Nanobody variants against a lysozyme inhibitor from Massilia

The target is a lysozyme inhibitor from Massilia, with this sequence: MAAATCSLLPAGAESLCAPHEPVVFACHVGTKIVSLCRPAEGEGVLSYRFGRPAALEMRYPEPGRPVRSAFTVSTLPLVGGGETTVAFERGGYTYTVYSRVARGADGATPEFEDGLLVKRRGKVVSKLRCEDGGEGFREPVAEWKMK

The starting nanobody, numbered sequentially along the chain, is: EVQLVESGGGLVQPGGSLRLSCAASGRISSNAVMAWYRQAPGKGRELVAGISADGLTDYADSVKGRFTISRDNAKNTLYLQMNSLRPEDTAVYYCVAQRFPGGSGSQQWFIAKRYWGQGTLVTVSS

Backbone model:
Amino acid sequence: MAAATCSLLPAGAESLCAPHEPVVFACHVGTKIVSLCRPAEGEGVLSYRFGRPAALEMRYPEPGRPVRSAFTVSTLPLVGGGETTVAFERGGYTYTVYSRVARGADGATPEFEDGLLVKRRGKVVSKLRCEDGGEGFREPVAEWKMK
Amino acid sequence: EVQLVESGGGLVQPGGSLRLSCAASGRISSNAVMAWYRQAPGKGRELVAGISADGLTDYADSVKGRFTISRDNAKNTLYLQMNSLRPEDTAVYYCVAQRFPGGSGSQQWFIAKRYWGQGTLVTVSS
Repeated sequence: MAAATCSLLPAGAESLCAPHEPVVFACHVGTKIVSLCRPAEGEGVLSYRFGRPAALEMRYPEPGRPVRSAFTVSTLPLVGGGETTVAFERGGYTYTVYSRVARGADGATPEFEDGLLVKRRGKVVSKLRCEDGGEGFREPVAEWKMK
Repeated sequence: EVQLVESGGGLVQPGGSLRLSCAASGRISSNAVMAWYRQAPGKGRELVAGISADGLTDYADSVKGRFTISRDNAKNTLYLQMNSLRPEDTAVYYCVAQRFPGGSGSQQWFIAKRYWGQGTLVTVSS
């Protein structure tokens, strides 16, 4: 008779990860989703996915083409907080998934912001901010080697 | 690994007060940023109050002057004092923590996972 009570935890953002893959990061950016997933053993440590649930636009590393040390993970202290990033290079662009808290534009307010930053030749060409509550990185990222 | 456990929620009349606590079971030292979020029924989560790694605080406009965030690093506990409660403050309140340890060695970087508690329900109703 004791029912399994549903948790009151916030629902996680929808992801582009397979049902059995741990979700490292996921958030909505408009109608699209940014995800980092842990793929099956032997496919690398992380898989980046971008697109709509039924229409994947980008996957890195590409299926069947593993890349050693494909992602760079860093944590940078900032005034009032810090930033964790997971980044990769593809086609002359740098894609950075970030989770950040730092002083806001007014210089005092801590602001939490997750998102995707795309640069080319050091210049920002796109910045997409997460819309679904800023859950950050959900799984540990530090267990892979950094270059 | 850090776990965050909120407590102190409950039913309170408009104008009343509650103090929420968030006990951390792991190390979230003085370089952590901590915050309270809330989620009302049918709505998204929103930031209520935050305290930066260096101790600066800020609040959502809707709670300024009524809520006070604080933390006790010796007890590894975050607090939210909520005064002059209104029905619109009814929500599940979540504790959040994130560390930014930094590092200069390429082999010793750590994940700055954002940790979430399971939430504590606050209901403001006559």

All structures and binding changes here come from a computer's assessment of predicted interfaces, and none has been measured.

1. Arg114Asn, in the binder's CDR3, is strongly disfavored by the calculation. In the starting design, which is the first incumbent, Arg114 forms a salt bridge with target Asp114, hydrogen bonds to target Ser99 and the Gly134 backbone, and lies against target Phe112 and Glu135. Asparagine can hydrogen bond but is shorter and uncharged, so it probably cannot span these partners. The variant has no reliable placement on the target, and Arg114 stays.

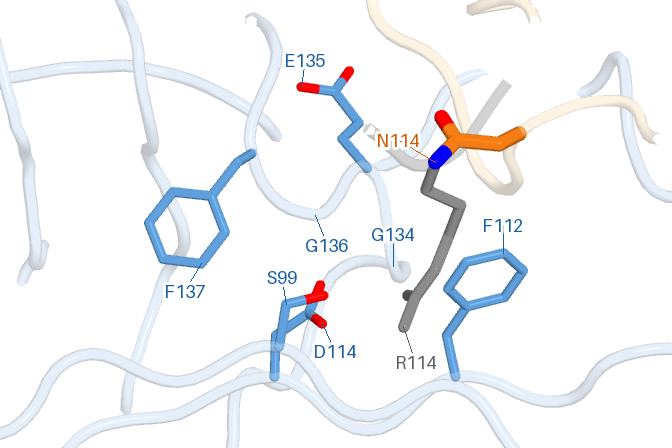
Arg114Asn, with the old side chain in gray, the new one in orange, and target residues including Ser99, Phe112 and Asp114 in blue. Throughout, dashed lines are the polar contacts of just the one model drawn; a bond that most other predictions lack is treated as absent in the text.

2. Arg114His is predicted to destabilize the complex severely. Histidine offers a ring that might in principle rest against target Phe112, but it is mostly uncharged near neutral pH and lacks arginine's reach toward target Asp114. The model finds no dependable binding arrangement, so this explanation is an inference from the arginine's contacts. The incumbent is unchanged.

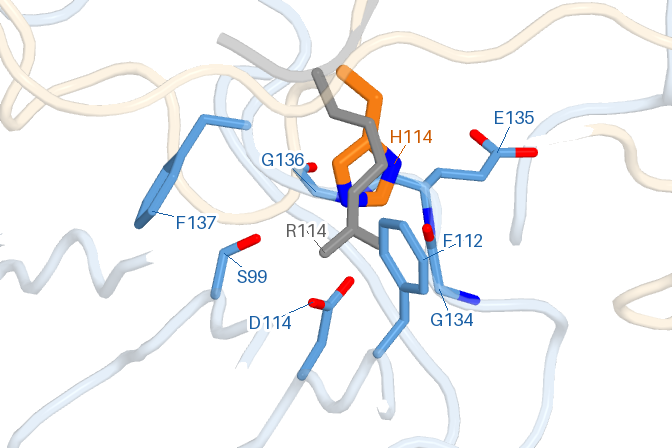
Arg114His laid onto the earlier design's pose, beside target Ser99, Phe112, Asp114 and Glu135.

3. Arg114Gly is predicted to be very harmful. Glycine removes the whole side chain, both the charged tip that pairs with target Asp114 and the stem available for packing, and it also makes the backbone more flexible. Either effect could contribute, but the modelled complex is too uncertain to separate them. The substitution is dropped.

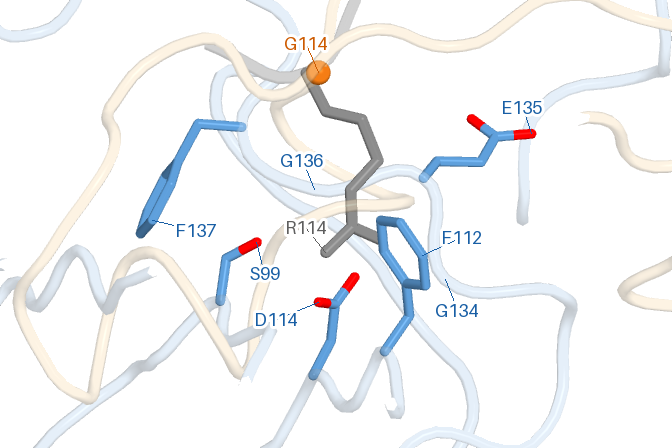
Arg114Gly superimposed on the earlier pose, with target Phe112, Asp114 and Gly134 through Phe137.

4. The calculation heavily disfavors Arg114Ser. Serine's hydroxyl sits close to the backbone and is unlikely to replace the arginine's links to target Ser99, Asp114 and Gly134. No trustworthy docking emerges, which suggests that polarity alone is insufficient here. The starting design remains the incumbent.

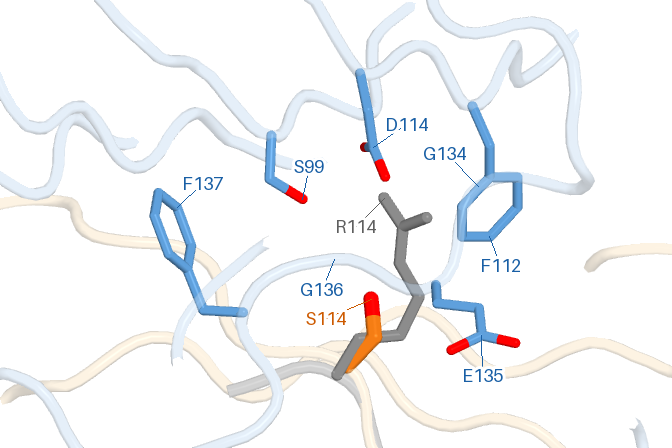
Arg114Ser overlaid on the earlier pose, near target Ser99, Asp114, Gly134 and Glu135.

5. Asp54Phe, in CDR2, is predicted to destabilize the complex greatly. Binder Asp54 has no consistent target contact in the incumbent, and the variant cannot be placed with confidence, so the contacts do not explain the result. One possibility is that the loop depends on a small polar residue for its shape or solvation and tolerates a large hydrophobic one poorly. Asp54 is kept.

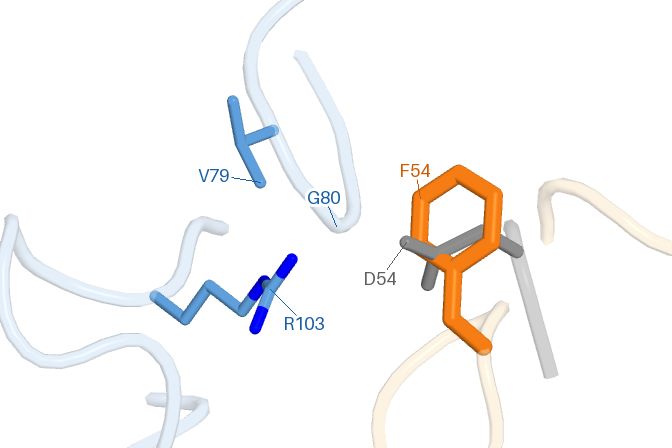
Asp54Phe with target Val79, Gly80 and Arg103.

6. Ile111Leu, in CDR3, is favored by the calculation. Isoleucine rests on target Val141, whereas leucine lies against Glu139 and Pro140 in the same stretch of the target. Binder Trp109 also exchanges target Thr75 for Ala142, and binder Ala112 gains contact with target Thr84. The two isomers are equal in size, so moving the branch point away from the backbone may simply fit this target loop better. The design with Leu111 becomes the incumbent.

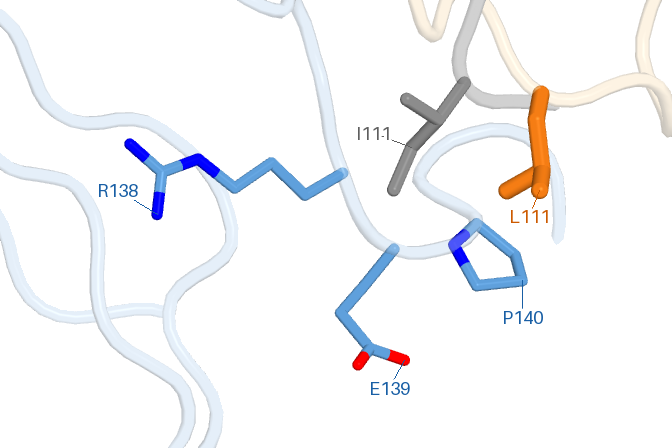
Ile111Leu, with the old binder laid onto the new pose, beside target Arg138, Glu139 and Pro140.

7. Asp58Met, in CDR2, is predicted to be highly harmful. In the incumbent, Asp58 sits against target Ala108 and Thr109 and hydrogen bonds to both the backbone and the side chain of that threonine. A short carboxylate suits these donors, while methionine is longer and a poor acceptor. Losing the bonds is a plausible cause, although the variant's own contacts cannot be read reliably. Asp58 stays.

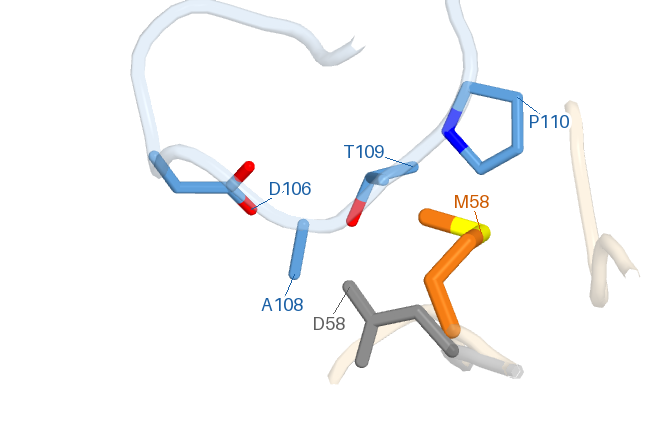
Arranged on the earlier design's pose, Asp58Met is shown with target Asp106, Ala108, Thr109 and Pro110.

8. Ser52Phe, also in CDR2, is predicted to stabilize the complex. Serine touches only target Gly80, while the phenyl ring keeps that contact and extends to target Arg103 and Pro110. Glycine, proline and an arginine side chain all offer surfaces that suit an aromatic ring, so better filling of this space is the likely benefit. Elsewhere, binder Phe100 replaces Pro101 against target Thr75, and binder Arg114 gains a hydrogen bond to the backbone of target Arg100. Binder Asp54 loses a salt bridge that it makes with target Arg103 in the Leu111 design, so that pairing appears dispensable. Phe52 joins Leu111 in the incumbent.

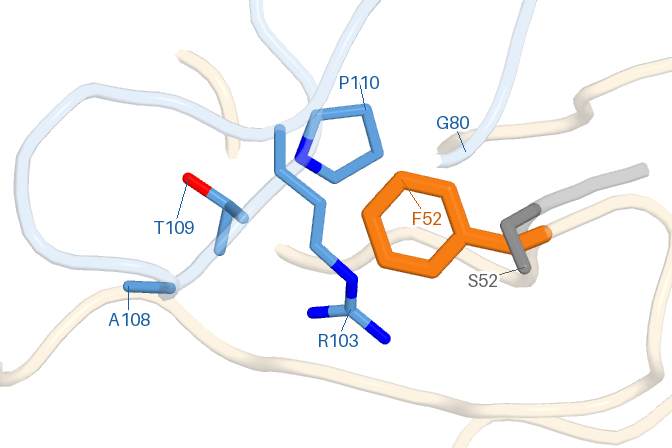
Ser52Phe among target Gly80, Arg103, Ala108, Thr109 and Pro110.

9. Arg114Leu is strongly disfavored in the calculation against this incumbent. The arginine retains its original contacts, along with the bond to target Arg100 and a main-chain hydrogen bond with target Glu135. Leucine could supply hydrophobic surface for target Phe112, but its side chain can form neither hydrogen bonds nor a salt bridge. No convincing complex is obtained, suggesting that packing alone cannot sustain this position. The incumbent stands.

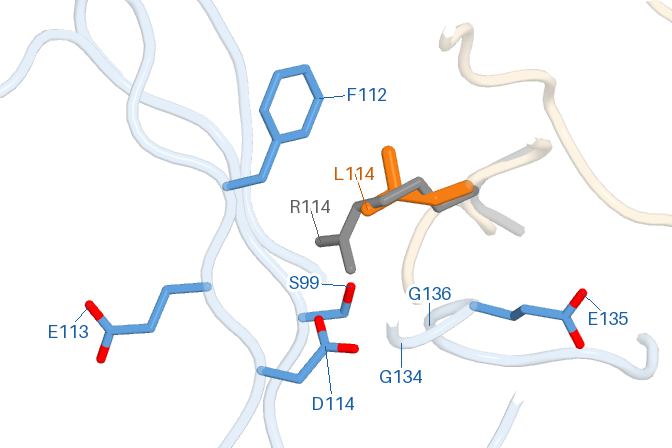
Arg114Leu placed on the earlier pose, with target Ser99, Phe112, Glu113 and Asp114.

10. Arg114Asp is predicted to be severely destabilizing. It shortens the side chain and reverses its charge, so the attraction to target Asp114 would probably become repulsion, with target Glu135 adding more negative charge nearby. The model gives no reliable geometry in which to check this. Arg114 is retained.

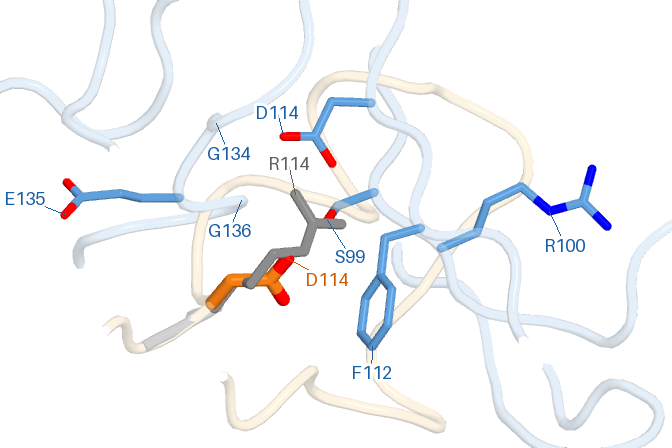
Arg114Asp laid onto the earlier pose, near target Ser99, Arg100, Asp114 and Glu135.

11. Ala112Gly, in CDR3, is strongly favored by the calculation. Alanine touches target Thr84 and shares a main-chain hydrogen bond with target Phe137. Glycine gives up the Thr84 contact, keeps the Phe137 bond and adds a hydrogen bond from its backbone to target Ser99. The binder shifts as well: Gln98 meets target Val101, Pro101 returns to target Thr75, and Phe100 gains target Gly81 while leaving Thr75, Glu83 and Val101. Removing the methyl group may let the backbone settle closer to the target's strands, though the benefit cannot be assigned to any single contact. Gly112 is carried forward with Phe52 and Leu111.

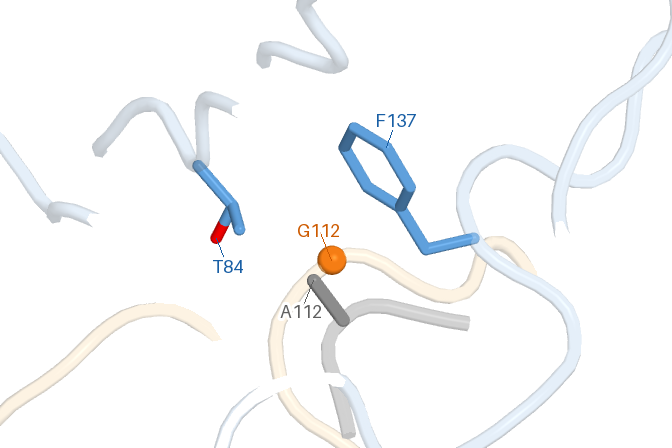
Ala112Gly with target Thr84 and Phe137.

12. Phe100Leu, in CDR3, is predicted to be harmless, leaving the design about level with the incumbent. Phenylalanine covers target Gly81 and Gly82, while leucine reaches only Gly81. Binder Pro101 picks up target Gly82, and binder Leu111 gains target Ala142, which may compensate for the smaller side chain. An aromatic ring seems unnecessary here, but with no clear gain the incumbent keeps Phe100.

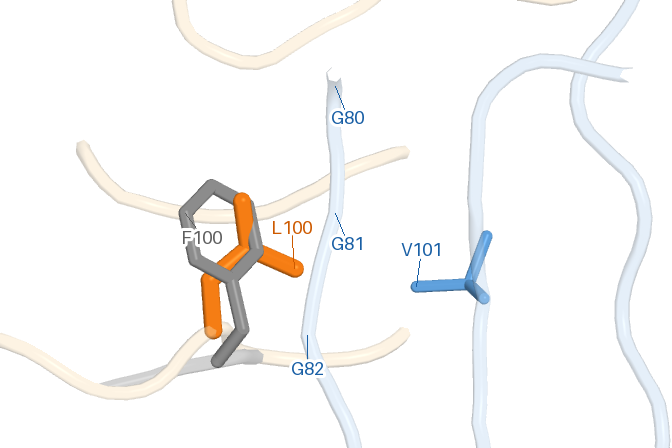
Phe100Leu beside target Gly80, Gly81, Gly82 and Val101.

13. Arg114Asp, now made in the Gly112 background, is again predicted to be very harmful. The arginine has kept all its partners through the shift in the binder's position, including target Asp114, so the same loss of reach and charge pairing probably applies. The variant has no credible docked arrangement, and the backbone bond added by Gly112 evidently does not compensate. The incumbent is unchanged.

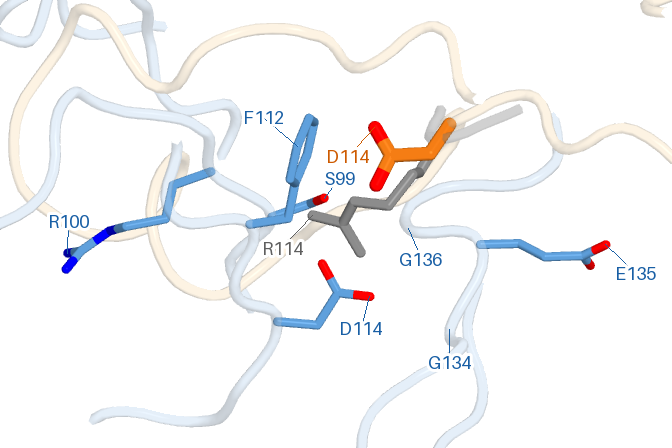
Arg114Asp overlaid on the earlier design's pose, with target Ser99, Phe112, Asp114 and Gly134.

14. The calculation strongly disfavors Asp54Leu in CDR2. Aspartate only grazes target Arg103, and leucine makes no lasting target contact. Other parts of the binder rearrange: Asp58 gains a salt bridge with target Arg103, Trp109 meets target Pro77 and Phe110 meets target Thr75, while Val33, Gln98 and Pro101 lose target Pro110, Val101 and Thr75, respectively. The direct contacts at position 54 explain little. Since phenylalanine and leucine both fare badly, an indirect effect of hydrophobic bulk on CDR2 is plausible, and Asp54 stays.

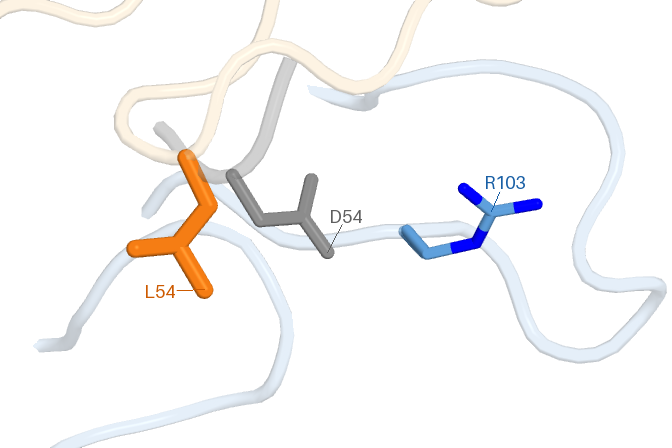
Asp54Leu with target Arg103.

15. Phe110Glu, in CDR3, is predicted to destabilize the complex greatly. The phenyl ring lies on target Glu139 and Pro140, whereas glutamate keeps only Pro140. Trading a broad nonpolar face for a negative charge near Glu139 probably costs packing and introduces repulsion. The binder also moves, so that its Arg45 pairs with target Glu135 and its Phe52 reaches target Val101 and Phe112. Meanwhile binder Val33, Leu47 and Asp58 lose target Pro110, Thr109 and Ala108, respectively. The new contacts apparently do not repay the losses, and Phe110 is kept.

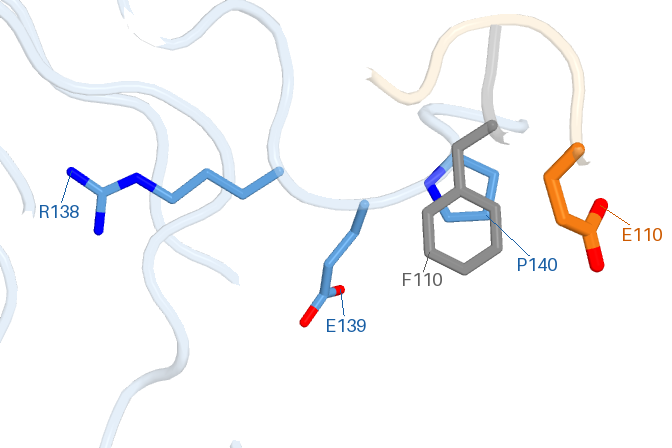
Phe110Glu beside target Arg138, Glu139 and Pro140.

16. Lys113Phe, in CDR3, is disfavored by the calculation. Lysine lies along target Phe137 and Arg138. With phenylalanine the binder adopts a different orientation, in which the ring merely brushes target Pro110 and Phe112. The lysine's contacts involve packing rather than a salt bridge, so its slim, flexible chain may follow this loop in a way that a rigid ring cannot. Lys113 remains.

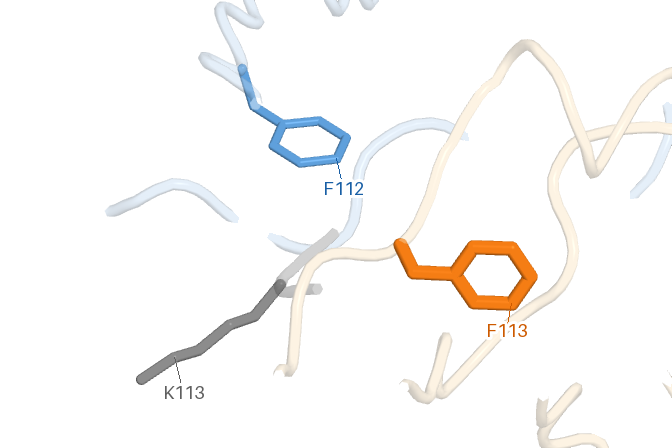
Lys113Phe, with the old binder laid onto the new pose, near target Phe112.

The best design overall is Ser52Phe + Ile111Leu + Ala112Gly, which the calculation strongly favors over the start and models with a confident interface. Its sequence is: EVQLVESGGGLVQPGGSLRLSCAASGRISSNAVMAWYRQAPGKGRELVAGIFADGLTDYADSVKGRFTISRDNAKNTLYLQMNSLRPEDTAVYYCVAQRFPGGSGSQQWFLGKRYWGQGTLVTVSS

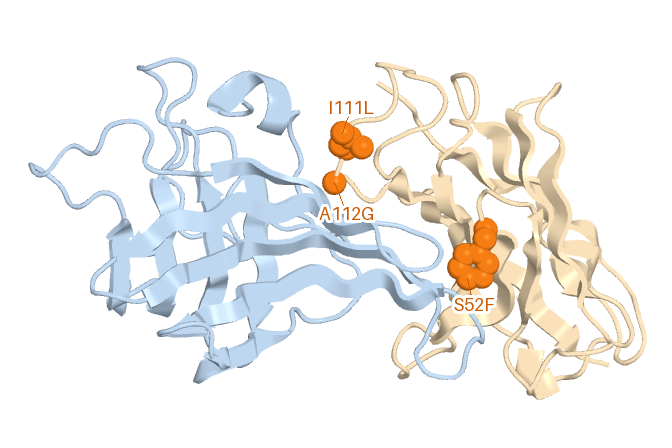
The whole final complex, with the target in pale blue, the binder in pale orange, and the side chains that differ from the start as orange spheres.

Against this target, the predictions most consistently favor arginine at binder position 114. Its length, charge and hydrogen bonding suit the site formed by target Ser99, Phe112, Asp114 and the loop at Gly134, and every replacement tried is strongly disfavored. Nearby in CDR3, they favor glycine over alanine at 112, where the backbone bonds to target Ser99 and Phe137, and leucine over isoleucine at 111. Phenylalanine at 110 and a flexible lysine at 113 cover the target loop from Phe137 to Pro140, while position 100 accepts either phenylalanine or leucine.

In CDR2, the predictions favor an aromatic ring at 52 against target Gly80, Arg103 and Pro110, with aspartate retained at 54 and 58. The final model also surrounds target Phe112 with binder Val33, Ala35, Tyr37, Val96 and Gln98, although no substitution tests these positions. The changes to avoid, as computed, are replacing Arg114, putting a negative charge at 110 or a bulky ring at 113, and exchanging either of those CDR2 aspartates for a hydrophobic residue, even where the aspartate hardly contacts the target.